# Tuning a minibinder against a DUF4265 protein

Let's begin with the surface our binder covers: a patch of strands and loops, including the N-terminus, on a DUF4265 domain-containing protein from Micromonospora. A 67-residue minibinder lies across it using helices 1 and 3. Every structure and binding effect here is a model's prediction, not an experimental finding.

Target sequence: MAGAVYINHLDPLGKNAPYQIAMVDLTYAGLPGQVEQLCLNSLDDRRFRIACIPFCAYGLAYLDEVVLDPEGVFVQNLVAFSGNRVLRALVHEGGGDSADEVCGSIKSVAADLGLGVEMHGERFLAFDIPRDVDVRQLVDVMASWASRGALNFEWSDVRSFVYSRG

Starting binder: SPAREAVELMFDAIGELDKVKGDKEKLKEKAKEFKPQFEKKKEKYKDYKLAVEINQDGIDLAEEALK

Co-folded model of the target and the binder:
């Protein structure tokens, strides 16, 4: 990965260390030269459960089950959906709205809904959305901020997971 | 695998550097601890392209922290 940028999960939602660490090449996410290092829990010799909320990888969610490539380095296939989804937002700086206020607003609504959250840096937020939680309040507040240009947001499953290695 | 060792060392290094990111002297101390580890694995696994690349990225990470 010559010159790659590594996106890590320093405080993964799943607290069952130790983890197996595996990479996702982010070229198909529009981030060439970047990889996401996911925290996984081993289920058996080859199957793993995702222990973090993916920031950039598409089509993967908390508690999804995956298999790795033969070297045990890259996520190769999604083999079981957990039913959870990922909603994530990048909060912009330099706009008319305070990035801290925008982040605080979103996190407050997510906390009221009981959602797990991970942050990458200070302005990128990923929320775990269990299948039985109505997240209309969170989507509404994100859409309101987005209409002001304060953030972009997306569901991670707008695209399926695709294995890629350079 | 050689590449898996490099991935795990990179994960550990990033985590340890993040714990001290607000303290320039501790950041340099940690970088000095990790840089030789990446260099040793890069040489040990010099015939494994992916391992070499990831360990070089680790060396680069440590050198940036030493600035």

Mutations are always in the binder, and each trial is compared with the baseline, the best design so far.

## Trial 1: V7F, M10Y, F11S and L50K

Together, V7F, M10Y, F11S and L50K are expected to weaken the complex greatly. In the baseline, Val7 rests against the target's Ile21 and Met23, Met10 against Tyr6, Phe11 against Ile21 and Cys39, and Leu50 against Met1. The variant cannot be placed reliably, so we can't tell which disturbance matters.

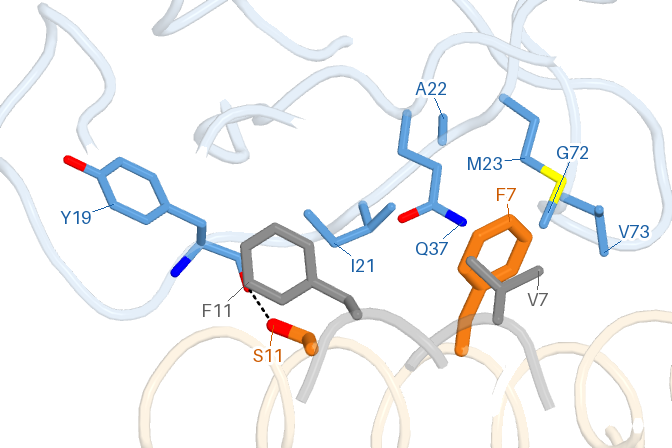
V7F and F11S near the target's Ile21 and Met23, with old side chains gray, new ones orange and target residues blue. These views use one predicted model apiece and draw its polar contacts as dashes; the discussion ignores those that don't recur across predictions.

## Trial 2: V7A, L50F, I54V and D57S

For V7A, L50F, I54V and D57S, the predicted effect on binding is strongly unfavorable. Leu50 and Ile54 normally flank the target's Met1, while Asp57 hydrogen-bonds to its Tyr6 and the backbone of Gly3 and Ala4. Shortening Val7 and Asp57 could cost both nonpolar and polar contacts, but no dependable pose emerges to show it.

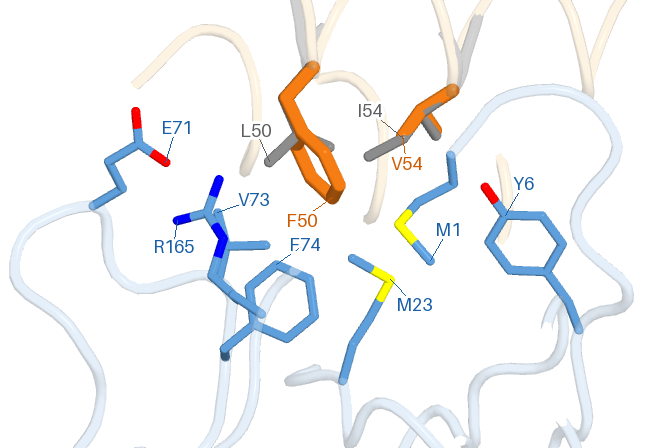
L50F and I54V, overlaid on the earlier pose, near the target's Met1 and Val73.

## Trial 3: V7Y

Consider V7Y alone. Relative to the baseline, predicted affinity falls sharply, and the binder's position becomes uncertain. Val7, on helix 1, fits against the target's Ile21 and Met23, and a large ring with a hydroxyl probably asks too much of that nonpolar space.

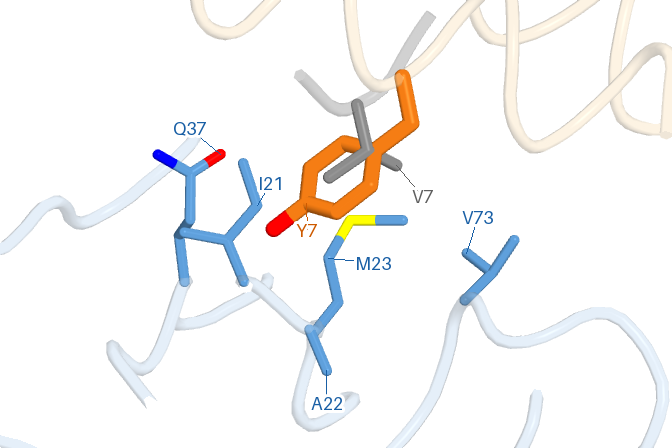
V7Y near the target's Ile21 and Met23.

## Trial 4: I54V

We make the change I54V, and predicted binding stays about the same. Valine, one carbon shorter, still reaches the target's Met1 from helix 3, so that carbon seems dispensable. Elsewhere, Phe11 picks up the target's Gln37 and Leu50 its Val73, without evident benefit. We keep Ile54.

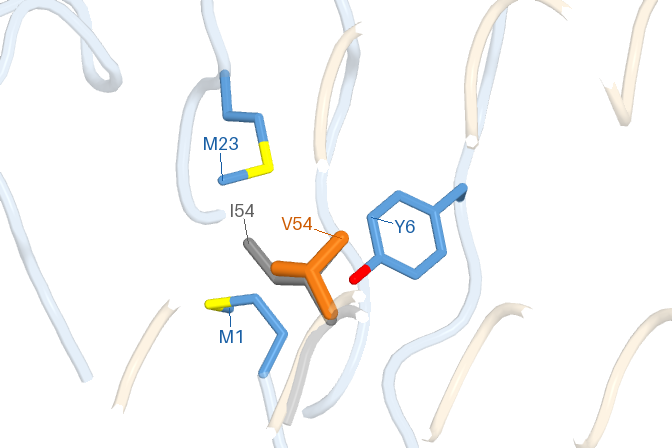
I54V near the target's Met1 and Tyr6.

## Trial 5: D57L

All told, the D57L variant is predicted to bind much more weakly. Leucine is roughly aspartate's size, but its side chain cannot hydrogen-bond to the target's Tyr6 or N-terminal backbone. Losing that anchor may explain why the model finds no convincing arrangement.

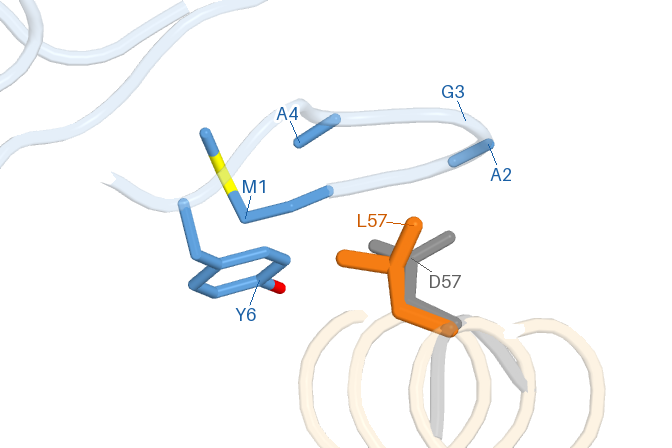
D57L, overlaid on the earlier pose, near the target's Gly3, Ala4 and Tyr6.

## Trial 6: I14Q

The computed binding of I14Q places it above the baseline. Ile14, on helix 1, leans on the target's Tyr6 and Asn8. Glutamine gives up Tyr6 but hydrogen-bonds to Asn8 and Gln37, so an amide apparently suits these polar neighbors. Meanwhile, Arg4 gains a bond to the target's Ile21 backbone, and Phe11 leaves Cys39. We carry I14Q forward.

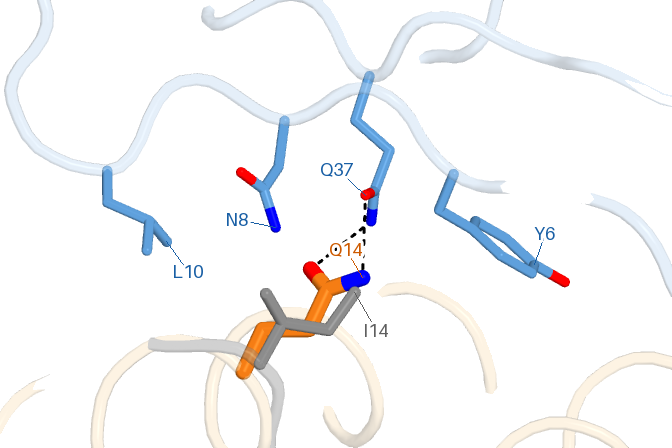
I14Q near the target's Tyr6, Asn8 and Gln37.

## Trial 7: M10Y, G15W, E53S and D57Y

We expect M10Y, G15W, E53S and D57Y together to weaken the complex severely. Large rings replace Met10 and Asp57, both beside the target's Tyr6, and Gly15, near its Leu10. Serine shortens Glu53, which touches Ala2. Losing Asp57 might suffice, but without a trustworthy pose we can't judge the mutations separately.

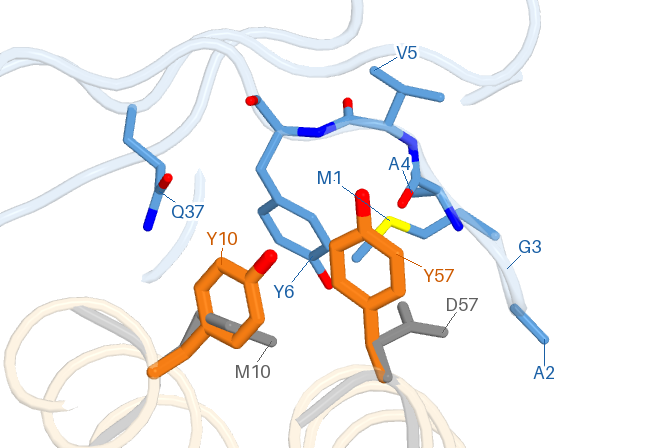
D57Y and M10Y, overlaid on the earlier pose, near the target's Gly3, Ala4 and Tyr6.

## Trial 8: G15F

For G15F, the predicted effect on binding is strongly favorable. Gly15, having no side chain, only grazes the target's Leu10, whereas phenylalanine settles against it. The ring plausibly buries exposed hydrophobic surface, and replacing glycine may also steady helix 1. G15F joins I14Q in the baseline.

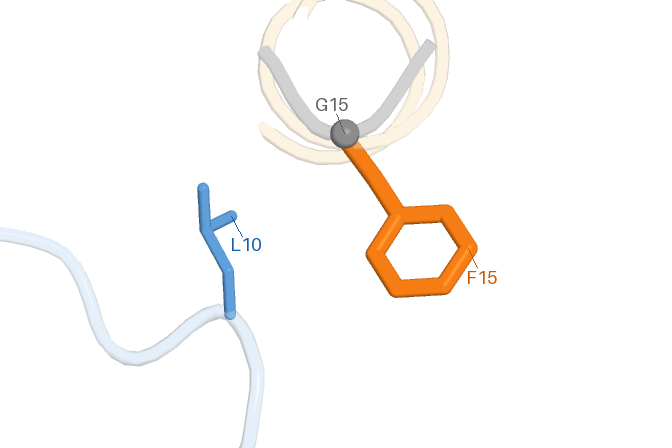
G15F beside the target's Leu10.

## Trial 9: E8Q

Now take E8Q. Predicted affinity is neither appreciably raised nor lowered. Glu8, on helix 1, just brushes the target's Gln20 and Ile21, and glutamine is equally distant from Tyr19 and Ile21. With so little contact, removing the charge seems to matter little. The baseline stands.

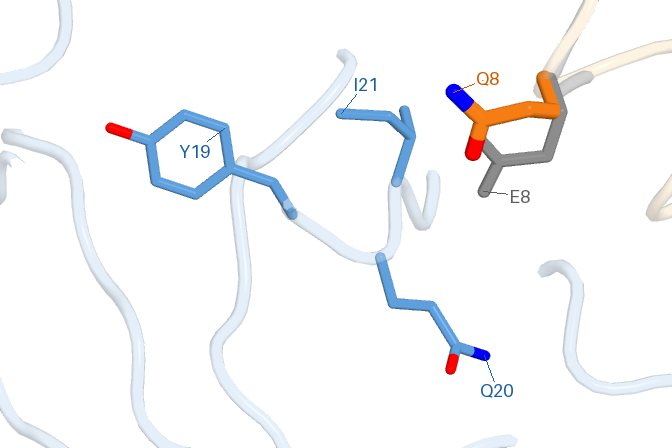
E8Q near the target's Tyr19, Gln20 and Ile21.

## Trial 10: L50D, E53Y, I54F and D57V

We change helix 3 with L50D, E53Y, I54F and D57V, and predicted binding declines steeply. The first three positions surround the target's Met1, with Glu53 bonding to its backbone, while Asp57 holds Gly3 and Tyr6. The model cannot settle on a placement, perhaps because the whole grip on the N-terminus is altered at once.

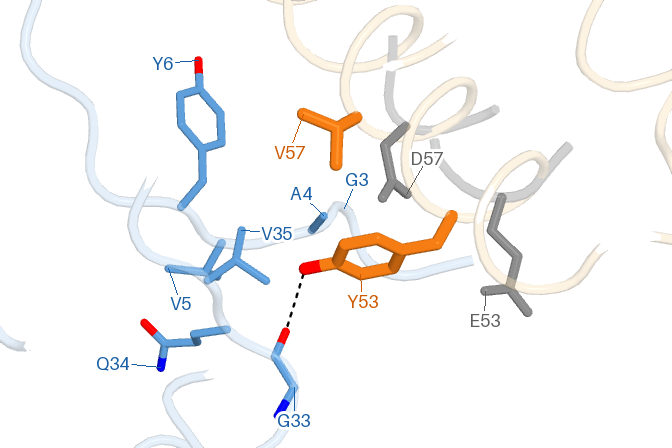
D57V and E53Y near the target's Gly3, Tyr6 and Gln34.

## Trial 11: D57M

Overall, the D57M variant binds far more weakly in the model, again with no reliable pose. Methionine is flexible, but like leucine it cannot reproduce aspartate's hydrogen bonds to the target's Gly3 and Tyr6. That suggests the position needs polar chemistry as well as fit.

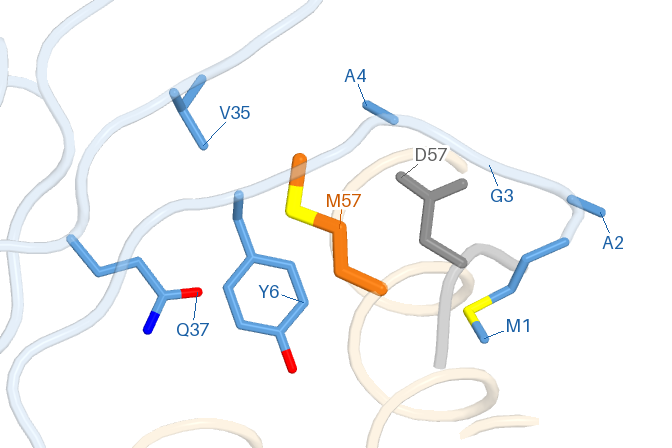
D57M near the target's Gly3, Ala4 and Tyr6.

## Trial 12: F11M

The prediction for F11M places it far below the baseline. From helix 1, Phe11 now spans the target's His9, Leu10, Tyr19 and Ile21, and methionine retains only Ile21. Being hydrophobic is apparently not enough here: the broad ring seems to bridge loop and strand as a slender chain cannot.

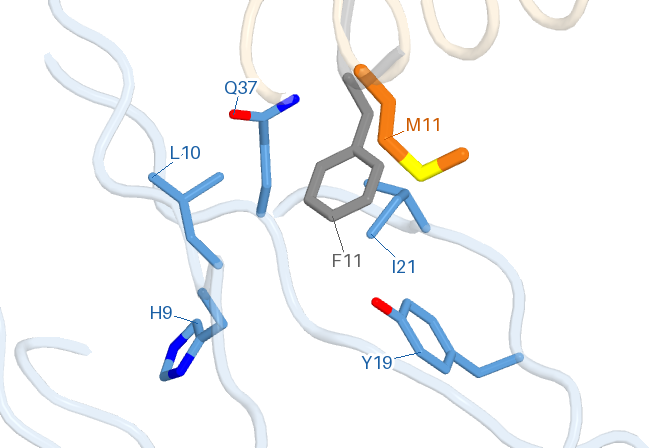
F11M near the target's His9, Leu10, Tyr19 and Ile21.

## Trial 13: R4T, F15Y, L50F and E53K

Combining R4T, F15Y, L50F and E53K is expected to weaken the complex greatly. Threonine lacks the reach of Arg4, which bonds to the target's backbone at Ile21 and Gly72. Position 15 gains a hydroxyl beside the target's Leu10, and bulk and reversed charge arrive beside its Met1. The pose is too uncertain to single out a cause.

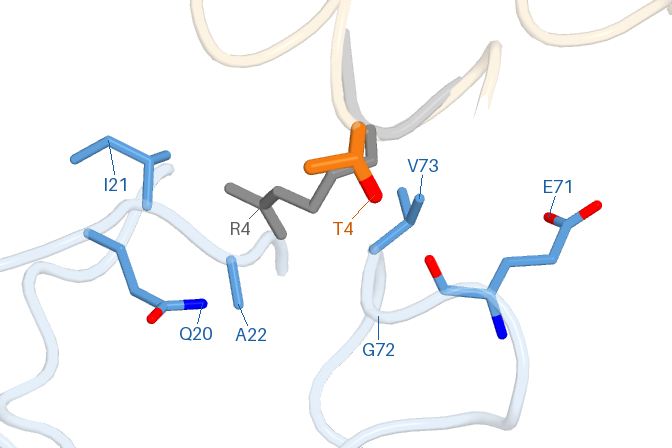
R4T, overlaid on the earlier pose, near the target's Ile21 and Gly72.

## Trial 14: R4N

For R4N alone, the modelled effect on binding is strongly unfavorable. Asparagine, near the start of helix 1, keeps the hydrogen bond to the target's Gly72 backbone but loses arginine's snug fit there and its bond to Ile21. The binder's Asp57 also slips from Gly3. Leaving the Ile21 backbone unpartnered may be part of the cost.

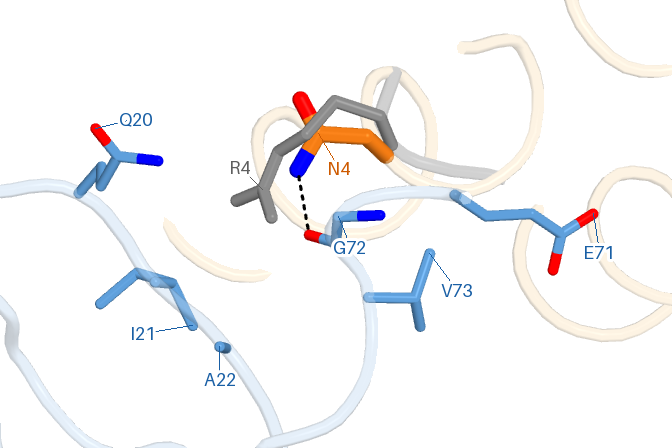
R4N near the target's Ile21 and Gly72.

## Trial 15: L50R

Consider L50R. Against the baseline, predicted affinity drops sharply. Arginine forms a salt bridge with the target's Glu71 and lies against Phe74, but it abandons Met1 and approaches the like-charged Arg165. The binder's Glu53 also loses its bond to the Met1 backbone. The salt bridge seemingly cannot repay that repulsion and the looser hold on the N-terminus.

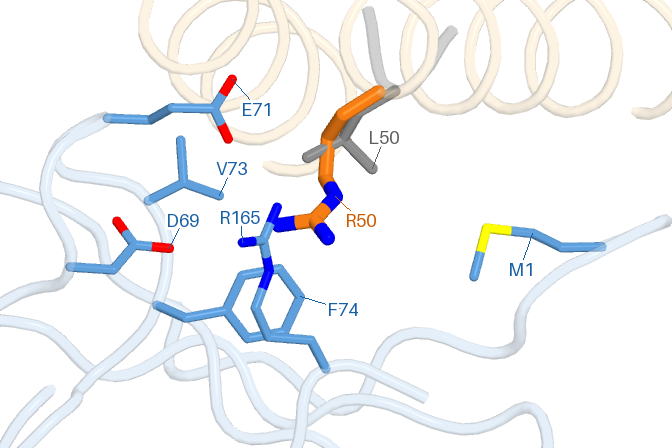
L50R near the target's Met1, Glu71, Phe74 and Arg165.

## Trial 16: R4H, E8Q, M10L and D12K

We change helix 1 with R4H, E8Q, M10L and D12K, and predicted binding improves. His4, like asparagine, keeps only the bond to the target's Gly72, but Gln8 now rests against Ile21 and hydrogen-bonds to its backbone. The binder's Leu10 preserves methionine's contact with the target's Tyr6, and position 12 has no steady target contact before or after.

Gln8 may be taking over a job from arginine, which would fit E8Q doing little while Arg4 is present. Still, no trial isolates the source of the gain, and all four mutations go forward.

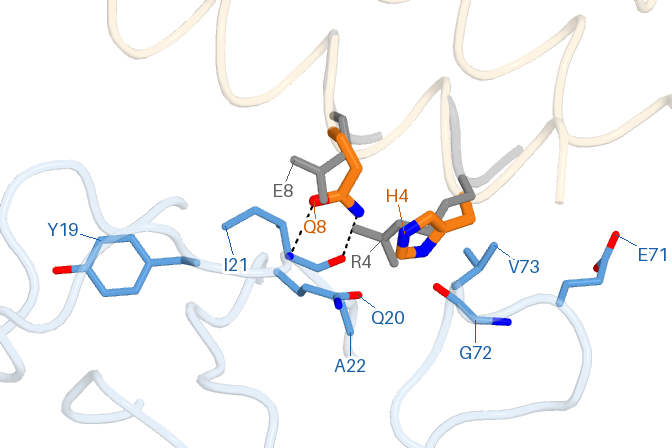
R4H and E8Q near the target's Ile21 and Gly72.

## What this target wants

The best design carries R4H, E8Q, M10L, D12K, I14Q and G15F. It is predicted to bind far better than the start, with a confidently modelled interface.

Final binder: SPAHEAVQLLFKAQFELDKVKGDKEKLKEKAKEFKPQFEKKKEKYKDYKLAVEINQDGIDLAEEALK

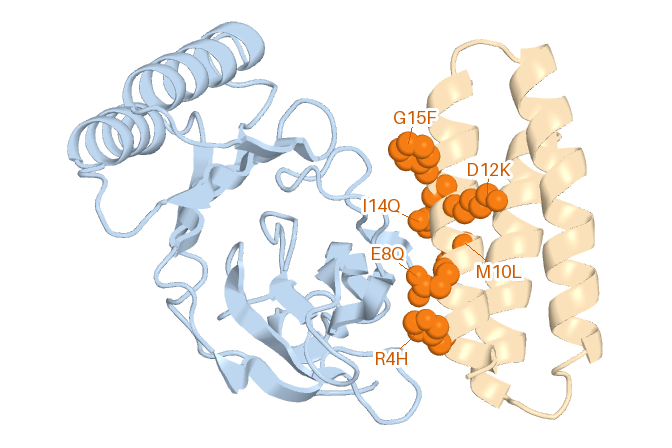
The whole final complex, with the target pale blue, the binder pale orange and side chains that differ from the start as orange spheres.

On helix 1, the predictions favor compact Val7 against the target's Ile21 and Met23, Phe11 bridging loop and strand, and Phe15 covering its Leu10. They favor Gln14 between the target's Asn8 and Gln37, and accept methionine or leucine at position 10 beside its Tyr6. They also appear to favor hydrogen bonds to the target's Ile21 and Gly72 backbone, from Arg4 or from Gln8 and His4 together.

On helix 3, they favor Asp57 bonding to the target's Gly3 and Tyr6. Around the target's Met1, the best design keeps Leu50, Glu53 and Ile54, with valine tolerated at 54.

They argue against tyrosine at 7, methionine at 11, asparagine alone at 4, arginine at 50 and nonpolar replacements for Asp57.